# Substitutions in a nanobody against a metal-sulfur cluster assembly factor

Target, a metal-sulfur cluster assembly factor from a Betaproteobacteria bacterium: MIEPIPEHERTGPEWEALRSVIDPELGVNIVDLGLVYGLQRDGDVVRLQVTMTTPACPLTGVIEDDIDAALKALEGVSHVDLEWVWEPPWDPSMMSDSARALLGR

Starting nanobody, numbered sequentially along the chain: QVQLVESGGGLVQPGGSLRLSCAASGFTFSKAPMNWYRQVPGQGLEWVTSINIYGKTYYADSVKGRFTVSRDNPKSTVSLQMNSLKPEDTGVYYCMADTFEGESEYHWGQGTQVTVSS

A model of the two together, with the target as the first chain:
């Protein structure tokens, strides 16, 4: 079960790279939206578990491509293992305080 | 102190063009995604475009193909080229910096007025 993660705990080069990935419907980065449920680095492989605000979102391919490019820009990253996850279902409380204020949530 | 100053707004006829500029200071510009928002009369704040730290651009559907965002990291500026302007593009355009210093902080300029009217 995912918990709201304090913003200061999402640090380091992999998290910084993911903050560059923008949800094109909302205009907010996917980290601030709370869409990244987990992130693990194993040598040259970055593994992450990602969701969307709705399970049937047609943007998964676009966001997947952006995540792949952002993480592979990091030194020593050659492979990105992205898992789409839907449990727990995403909800607005998972957003950062700044993103919630911006989006009126 | 973070400062964002927009310029380049004005009155233009439909089909015309404008180029907005945003001058940034007080933070590490190259490490912040940059954004344009607009306040359209009778509507809330609307996301227009973003450009990330690697130069990847994102556009709202309503402006895609007409607007082009760019950044100049050495000059700490972000620009918005607006072509084929429509009356619906009328609004106050704000530059926003997405900074992270242990927590997310969004910094806003004062805005520049764009009016598209015959």
């Amino acid at each position: 079960m995912i918990e709201p993660i304090p913003e200061h705990e999402r640090t380091g080069p992999e998290w910084e790279a993911l903050r560059s990935v923008i949800d094109p419907e909302l205009g907010v980065n996917i980290v601030d939206l709370g869409l990244v449920y987990g992130l693990q680095r194993d040598g040259d492989v970055v593994r992450l578990q990602v969701t969307m605000t709705t399970p049937a979102c047609p943007l998964t391919g676009v966001i997947e491509d952006d995540i792949d490019a952002a993480l592979k820009a990091l030194e020593g990253v050659s492979h990105v293992d992205l898992e789409w996850v839907w449990e727990p279902p995403w909800d607005p409380s998972m957003m950062s305080d700044s993103a919630r204020a911006l989006l009126g949530r | 102190q973070v400062q964002l100053v927009e310029s380049g707004g004005g009155l233009v006829q439909p089909g015309g063009s404008l180029r907005l500029s945003c001058a940034a200071s007080g933070f590490t510009f190259s490490k912040a995604p940059m954004n344009w928002y607009r306040q359209v009369p009778g509507q809330g704040l609307e996301w227009v475009t973003s450009i990330n730290i690697y130069g990847k651009t994102y556009y709202a559907d309503s402006v895609k193909g007409r607007f082009t965002v760019s950044r100049d990291n050495p000059k700490s500026t972000v620009s918005l080229q607006m072509n084929s302007l429509k009356p619906e593009d009328t609004g106050v355009y704000y530059c926003m910096a997405d900074t992270f210093e242990g927590e997310s902080e969004y910094h806003w300029g004062q805005g520049t007025q764009v009016t598209v009217s015959s």

All structures and outcomes here are computed predictions, untested by experiment.

## F100H

Phe100, in the binder's CDR3, rests against target Thr11 and Arg19. F100H reduces predicted engagement relative to the starting design, which remains the working design.

His100 keeps Arg19 but loses Thr11, probably because its smaller ring covers less surface. Target Arg19 also trades a salt bridge with binder Asp98 for a hydrogen bond with binder Ser104.

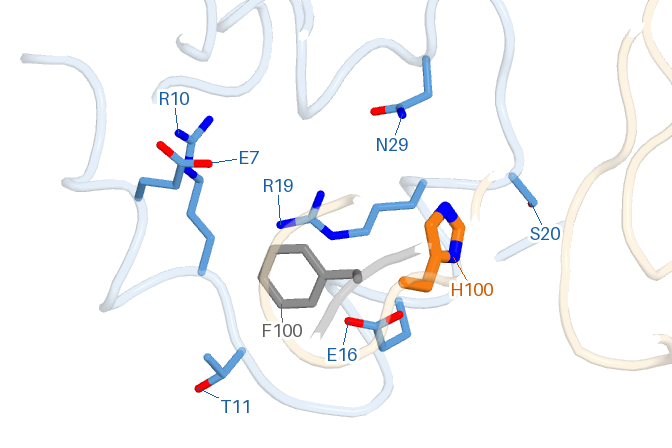
F100H near target Thr11 and Arg19, with the old side chain gray, the new one orange and target residues blue. The close-ups each come from a single predicted structure, whose polar contacts are dashed; only those that persist from model to model count as bonds in the text.

## Y58W and F100Y

Binder Tyr58, in CDR2, touches target Ile22 and hydrogen-bonds to Asp66. Its substitution is paired with one at Phe100. Binding computed for Y58W with F100Y is tighter, and both enter the working design.

Trp58 gives up the hydrogen bond but spans target Ile22 and Pro24. Tyr100 keeps the phenylalanine's contacts and adds hydrogen bonds to the target backbone at Glu7 and Arg10, while binder Asp98 loses its salt bridge. Either substitution could explain the gain.

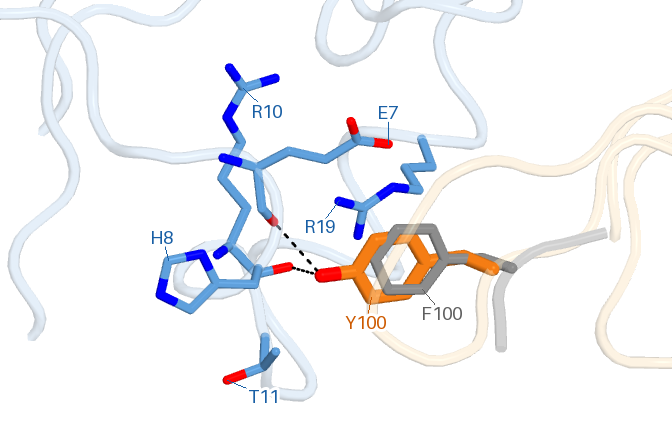
F100Y among target Glu7, Arg10, Thr11 and Arg19.

## W58V and Y100Q

This mutant replaces both newly installed rings, which cover target Ile22 and Pro24 on one side and Thr11 and Arg19 on the other. With W58V and Y100Q, binding is expected to decrease sharply, so neither is kept.

No reliable binding arrangement emerges. Losing so much aromatic surface is a plausible cause, though the blame cannot be divided.

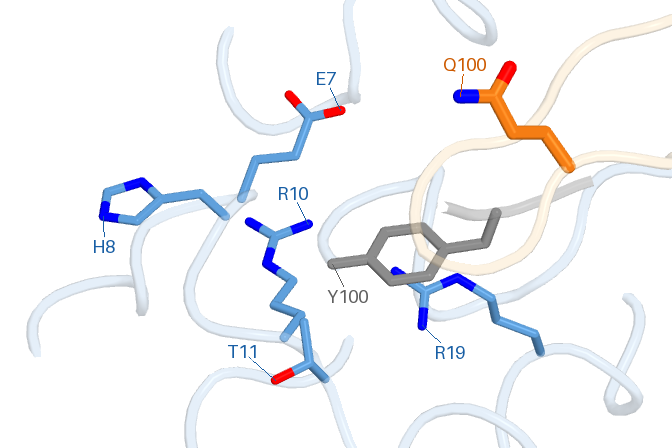
Y100Q with target Glu7, Arg10, Thr11 and Arg19.

## W58Y

Binder Trp58, lying over target Ile22 and Pro24, reverts to tyrosine. The predicted outcome of W58Y is a loss, and tryptophan stays.

Tyr58 regains target Asp66 but loses Pro24. Binder Tyr100 and Ser104 also lose their hydrogen bonds to target Glu7, and Tyr100 leaves Thr11. In this background, tryptophan may help seat the whole binder.

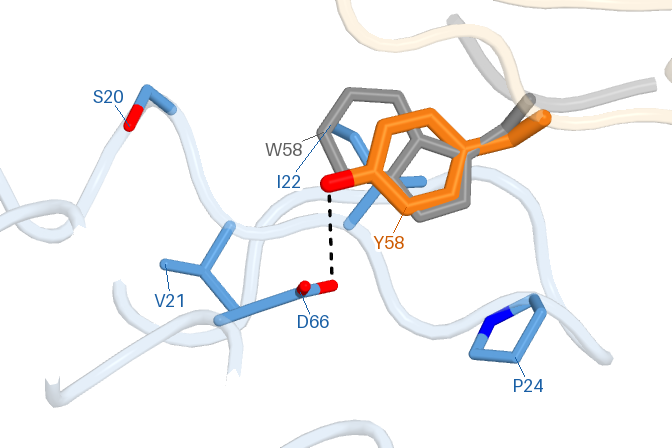
W58Y beside target Ile22, Pro24 and Asp66.

## Y106M

Tyr106, in the binder's CDR3, hydrogen-bonds to target Asp32 and lies against Ser98, Ala99 and Leu102. If you make Y106M, predicted binding goes down, so the working design stands.

Met106 retains only Ser98 and Leu102, and binder Ser104 loses its backbone hydrogen bond to target Ser98. Methionine seems to supply some packing, but it has no hydroxyl to offer Asp32.

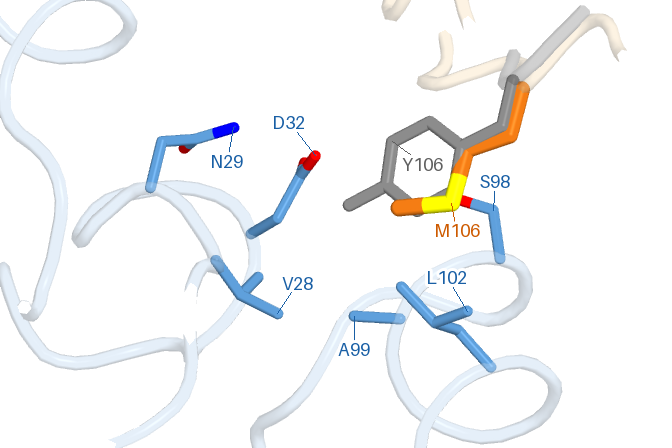
Y106M near target Asp32, Ser98, Ala99 and Leu102.

## I53L and E103V

Binder Ile53, in CDR2, has no persistent target contact, and Glu103, in CDR3, only grazes target Glu7. As a result of I53L and E103V, predicted affinity is lost, and both are dropped.

Leu53 brushes target Ser20, and Val103 brushes Glu7. Binder Asp98 recovers its salt bridge with target Arg19, while binder Tyr100 loses Thr11. These shifts single out neither substitution.

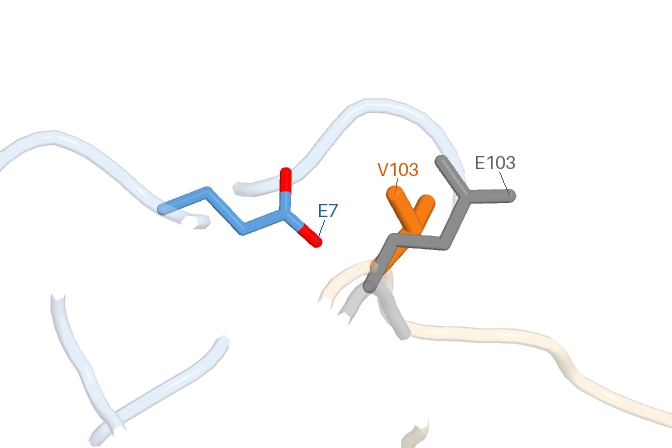
E103V beside target Glu7.

## E103R

Binder Glu103, at the fringe of target Glu7, now has its charge reversed. E103R improves predicted engagement and joins the working design.

Arg103 also just grazes Glu7, while binder Trp58 picks up target Val21. The likely benefit is electrostatic: a positive charge replaces a negative one near an acidic residue, and charges act without close contact.

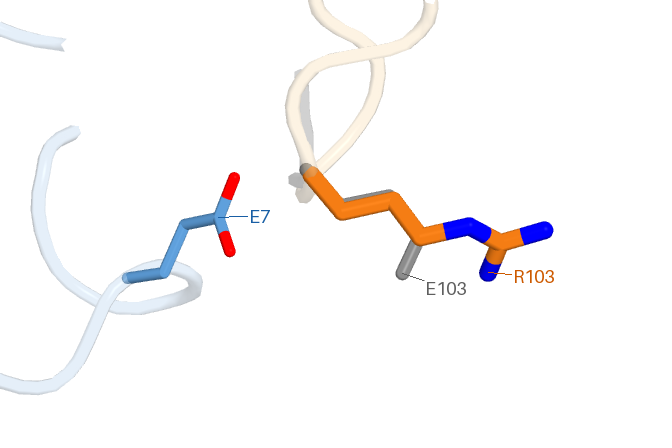
E103R beside target Glu7.

## W58Y with Arg103 present

Binder Trp58 now covers target Val21 and Ile22. Binding computed for W58Y is essentially unaltered, and the working design keeps tryptophan.

Tyr58 touches Ile22 and hydrogen-bonds to target Asp66 and the Ser20 backbone. The Ser20 bond, absent in the earlier reversion, may help offset the smaller ring. A substitution's effect can depend on the rest of the sequence.

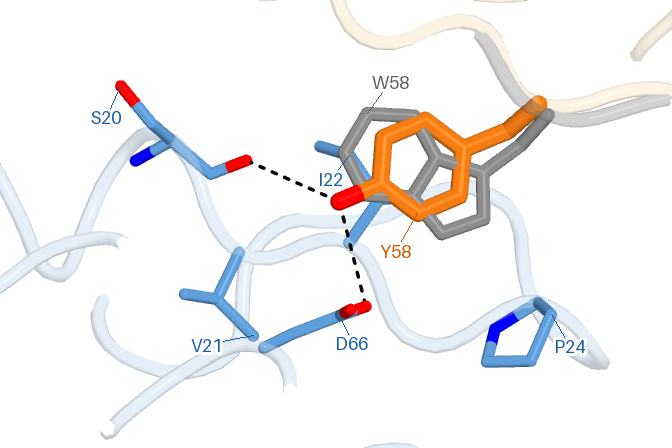
W58Y among target Ser20, Val21, Ile22 and Asp66.

## G102L

Gly102, in the binder's CDR3, lightly touches target Glu7 and His8. With G102L, binding is expected to decrease greatly, so glycine stays.

Leu102 finds no lasting partner. Binder Tyr100 gains target Glu16 but loses Thr11 and its bond to Glu7, and binder Trp58 loses Val21. Glycine may permit a loop shape that leucine cannot adopt.

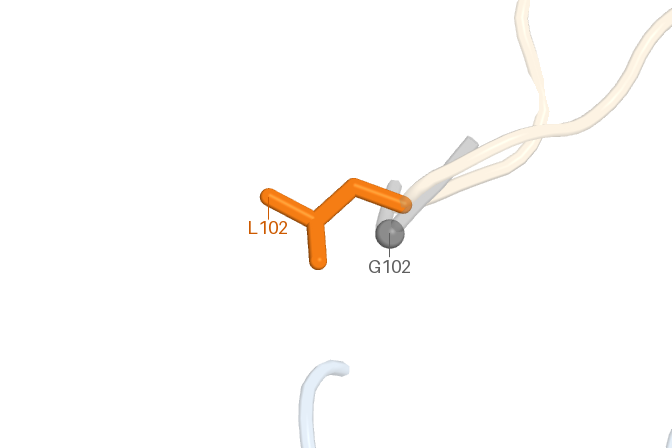
G102L, with no target residue close enough to be drawn.

## R103I

Binder Arg103 makes only glancing contact with target Glu7. The predicted outcome of R103I is a large loss, and arginine is retained.

Ile103 grazes Glu7 too, and binder Tyr54 gains target Ala73, so contacts do not explain the drop. Losing the positive charge may contribute, as may putting a branched hydrophobic side chain in this loop.

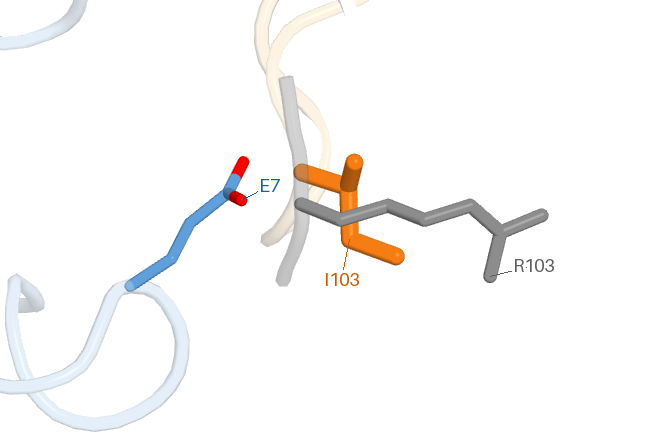
R103I beside target Glu7.

## P33I

Pro33, in the binder's CDR1, skims target Arg19. If you make P33I, predicted binding goes up, and the substitution is carried forward.

Ile33 settles against target Ile22, which binder Ser50 now touches too. With binder Trp58 already there, the added hydrocarbon probably buries this hydrophobic residue more fully.

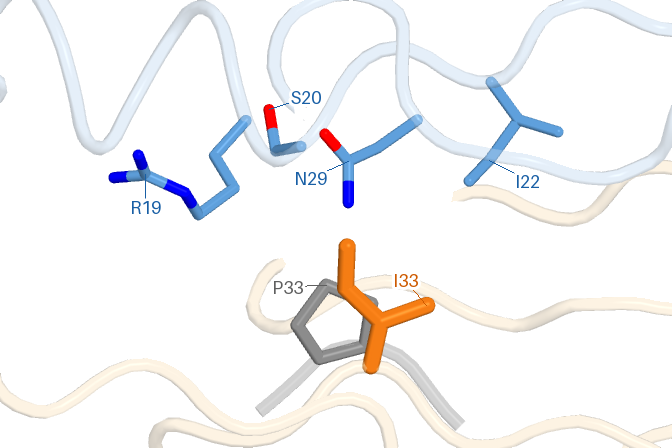
P33I near target Arg19 and Ile22.

## W58Y with Ile33 present

Binder Trp58 still covers target Val21 and Ile22. As a result of W58Y, predicted affinity is neither clearly gained nor lost, and tryptophan remains.

Tyr58 again touches Ile22 and hydrogen-bonds to Asp66 and the Ser20 backbone. Binder Lys31 gains a salt bridge with target Glu16, while binder Ser50 leaves Ile22. Polar gains appear to balance lost packing.

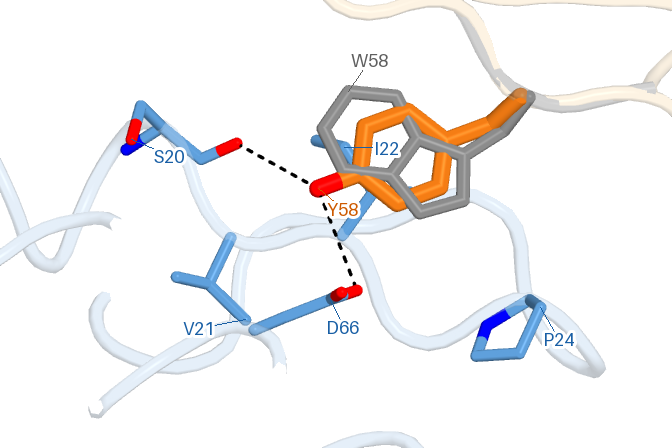
W58Y with target Ser20, Val21, Ile22 and Asp66.

## Y54R

Tyr54, in the binder's CDR2, leans on target Ser20. Y54R greatly reduces predicted engagement and is discarded.

Arg54 hydrogen-bonds to Ser20 and touches target Ala70, and binder Ile33 gains Ser20. However, binder Ser50, Trp58 and Tyr100 lose their links to target Ile22, Val21 and Glu7, respectively. The new hydrogen bond seems to come at the cost of the wider fit.

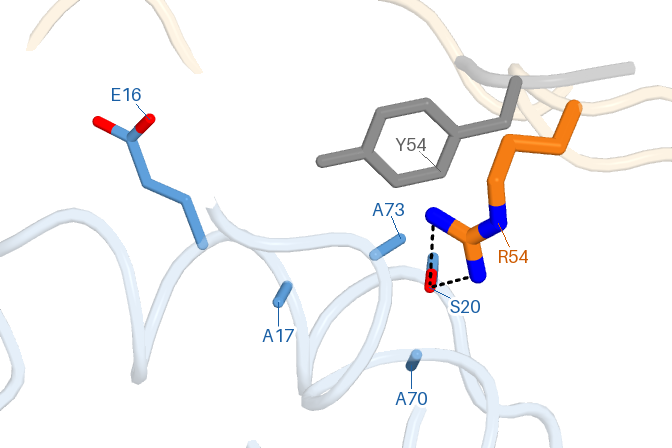
Y54R near target Ser20, Ala70 and Ala73.

## R103D and S104I

In the current working design, binder Arg103 forms a salt bridge with target Asp97. Binder Ser104 hydrogen-bonds to target Asp32 and, through its backbone, to Glu7 and Ser98. Binding computed for R103D with S104I is far weaker, and neither is adopted.

The mutant has no dependable placement on the target. Aspartate could repel Asp97 and Glu7, and isoleucine lacks the hydroxyl for Asp32, but their effects cannot be separated.

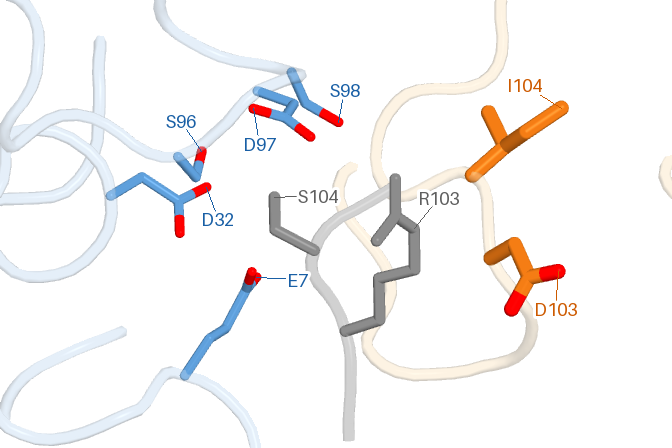
R103D and S104I laid onto the earlier design's pose, near target Glu7, Asp32, Asp97 and Ser98.

## Y106F

Binder Tyr106 hydrogen-bonds to target Asp32 and nestles against it, Ser98, Ala99 and Leu102. Once Y106F removes the hydroxyl, binding is expected to decrease steeply, so tyrosine stays.

Phe106 preserves the packing but loses the hydrogen bond. Binder Tyr100 also loses target Thr11 and its bond to Arg10. The hydroxyl probably anchors CDR3, consistent with the methionine mutant.

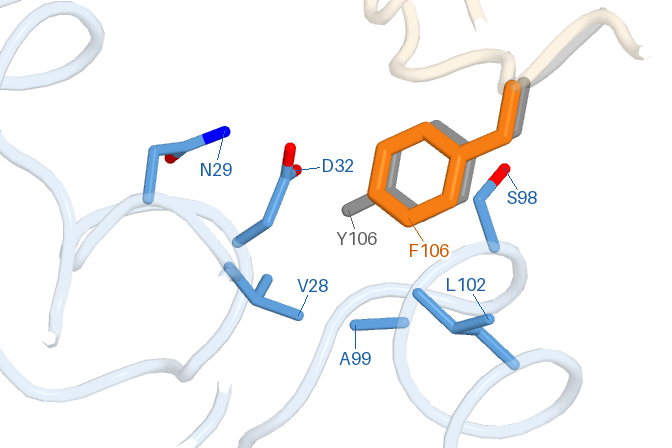
Y106F among target Asp32, Ser98, Ala99 and Leu102.

## Y106R

The same binder tyrosine, spanning target Asp32 and the helix bearing Leu102, becomes arginine. The predicted outcome of Y106R is a large loss, leaving the working design unchanged.

No trustworthy complex is modelled. Although arginine could in principle pair with Asp32, the site apparently needs a ring and hydroxyl together.

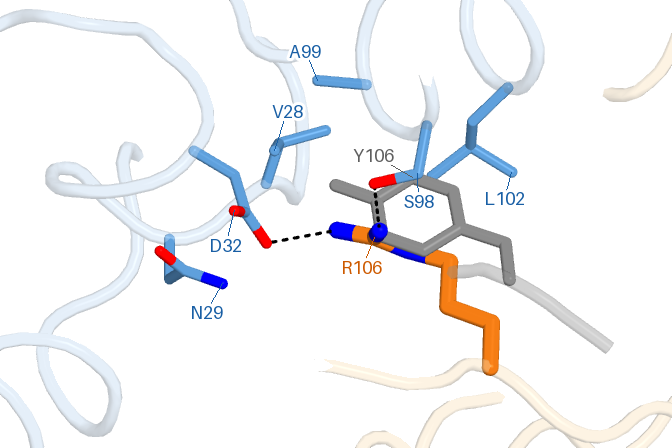
Y106R with target Asp32, Ser98, Ala99 and Leu102.

## W58Y and Y100F

Binder Trp58 covers target Val21 and Ile22, while binder Tyr100 touches Thr11 and Arg19 and hydrogen-bonds to the Glu7 and Arg10 backbone. If you make W58Y and Y100F, predicted binding roughly stays put, and neither is taken up.

Tyr58 touches Ile22 and bonds to its backbone, while binder Ser50 loses that residue. Phe100 contacts Glu7, Thr11 and Arg19 without hydrogen bonds. Since W58Y alone is about neutral in this background, the ring at position 100 appears to matter more than its hydroxyl.

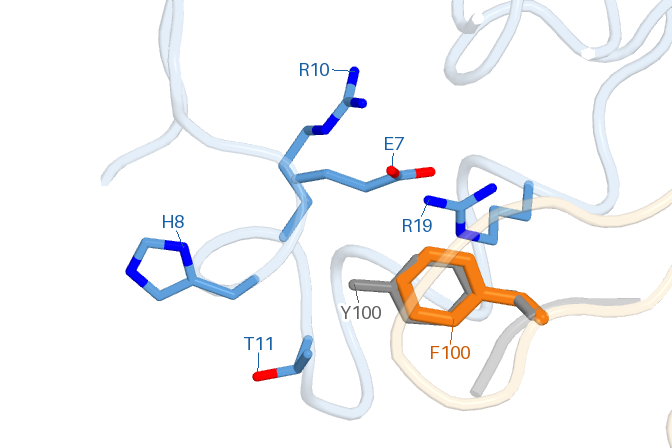
Y100F among target Glu7, Arg10, Thr11 and Arg19.

## The final design

The best design carries P33I, Y58W, F100Y and E103R. It is predicted to bind far better than the start, with a confidently modelled interface.

Final sequence: QVQLVESGGGLVQPGGSLRLSCAASGFTFSKAIMNWYRQVPGQGLEWVTSINIYGKTWYADSVKGRFTVSRDNPKSTVSLQMNSLKPEDTGVYYCMADTYEGRSEYHWGQGTQVTVSS

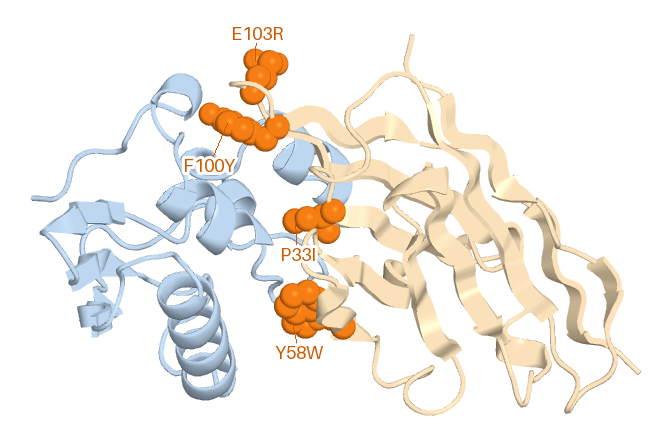
The whole final complex, with the target pale blue, the binder pale orange and side chains that differ from the start as orange spheres.

## What this target wants from a binder

In CDR3, the predictions favor Tyr106, with its hydroxyl on target Asp32 and its ring against Ser98, Ala99 and Leu102. They also favor tyrosine or phenylalanine at binder position 100, over target Thr11 and Arg19, glycine at 102, and arginine at 103, near the acidic Glu7 and Asp97. Binder Ser104 adds hydrogen bonds, though it is never changed alone.

Around target Ile22, they favor a hydrophobic Ile33 and an aromatic residue at binder position 58, where tyrosine matches tryptophan once Arg103 is present. Binder Tyr54 is preferred over arginine beside target Ser20.

Untested contacts complete the modelled interface: binder Tyr37 and Trp108 meet target Leu102, Trp47 meets Pro24 and Gly27, and Asn52, Lys56 and Asp98 bond to Ser20, Asp66 and Asn29, respectively.

The predictions argue against shrinking the binder's rings at 58 and 100 together, removing the hydroxyl at 106, adding bulk at 102, or placing an acidic or branched hydrophobic residue at 103.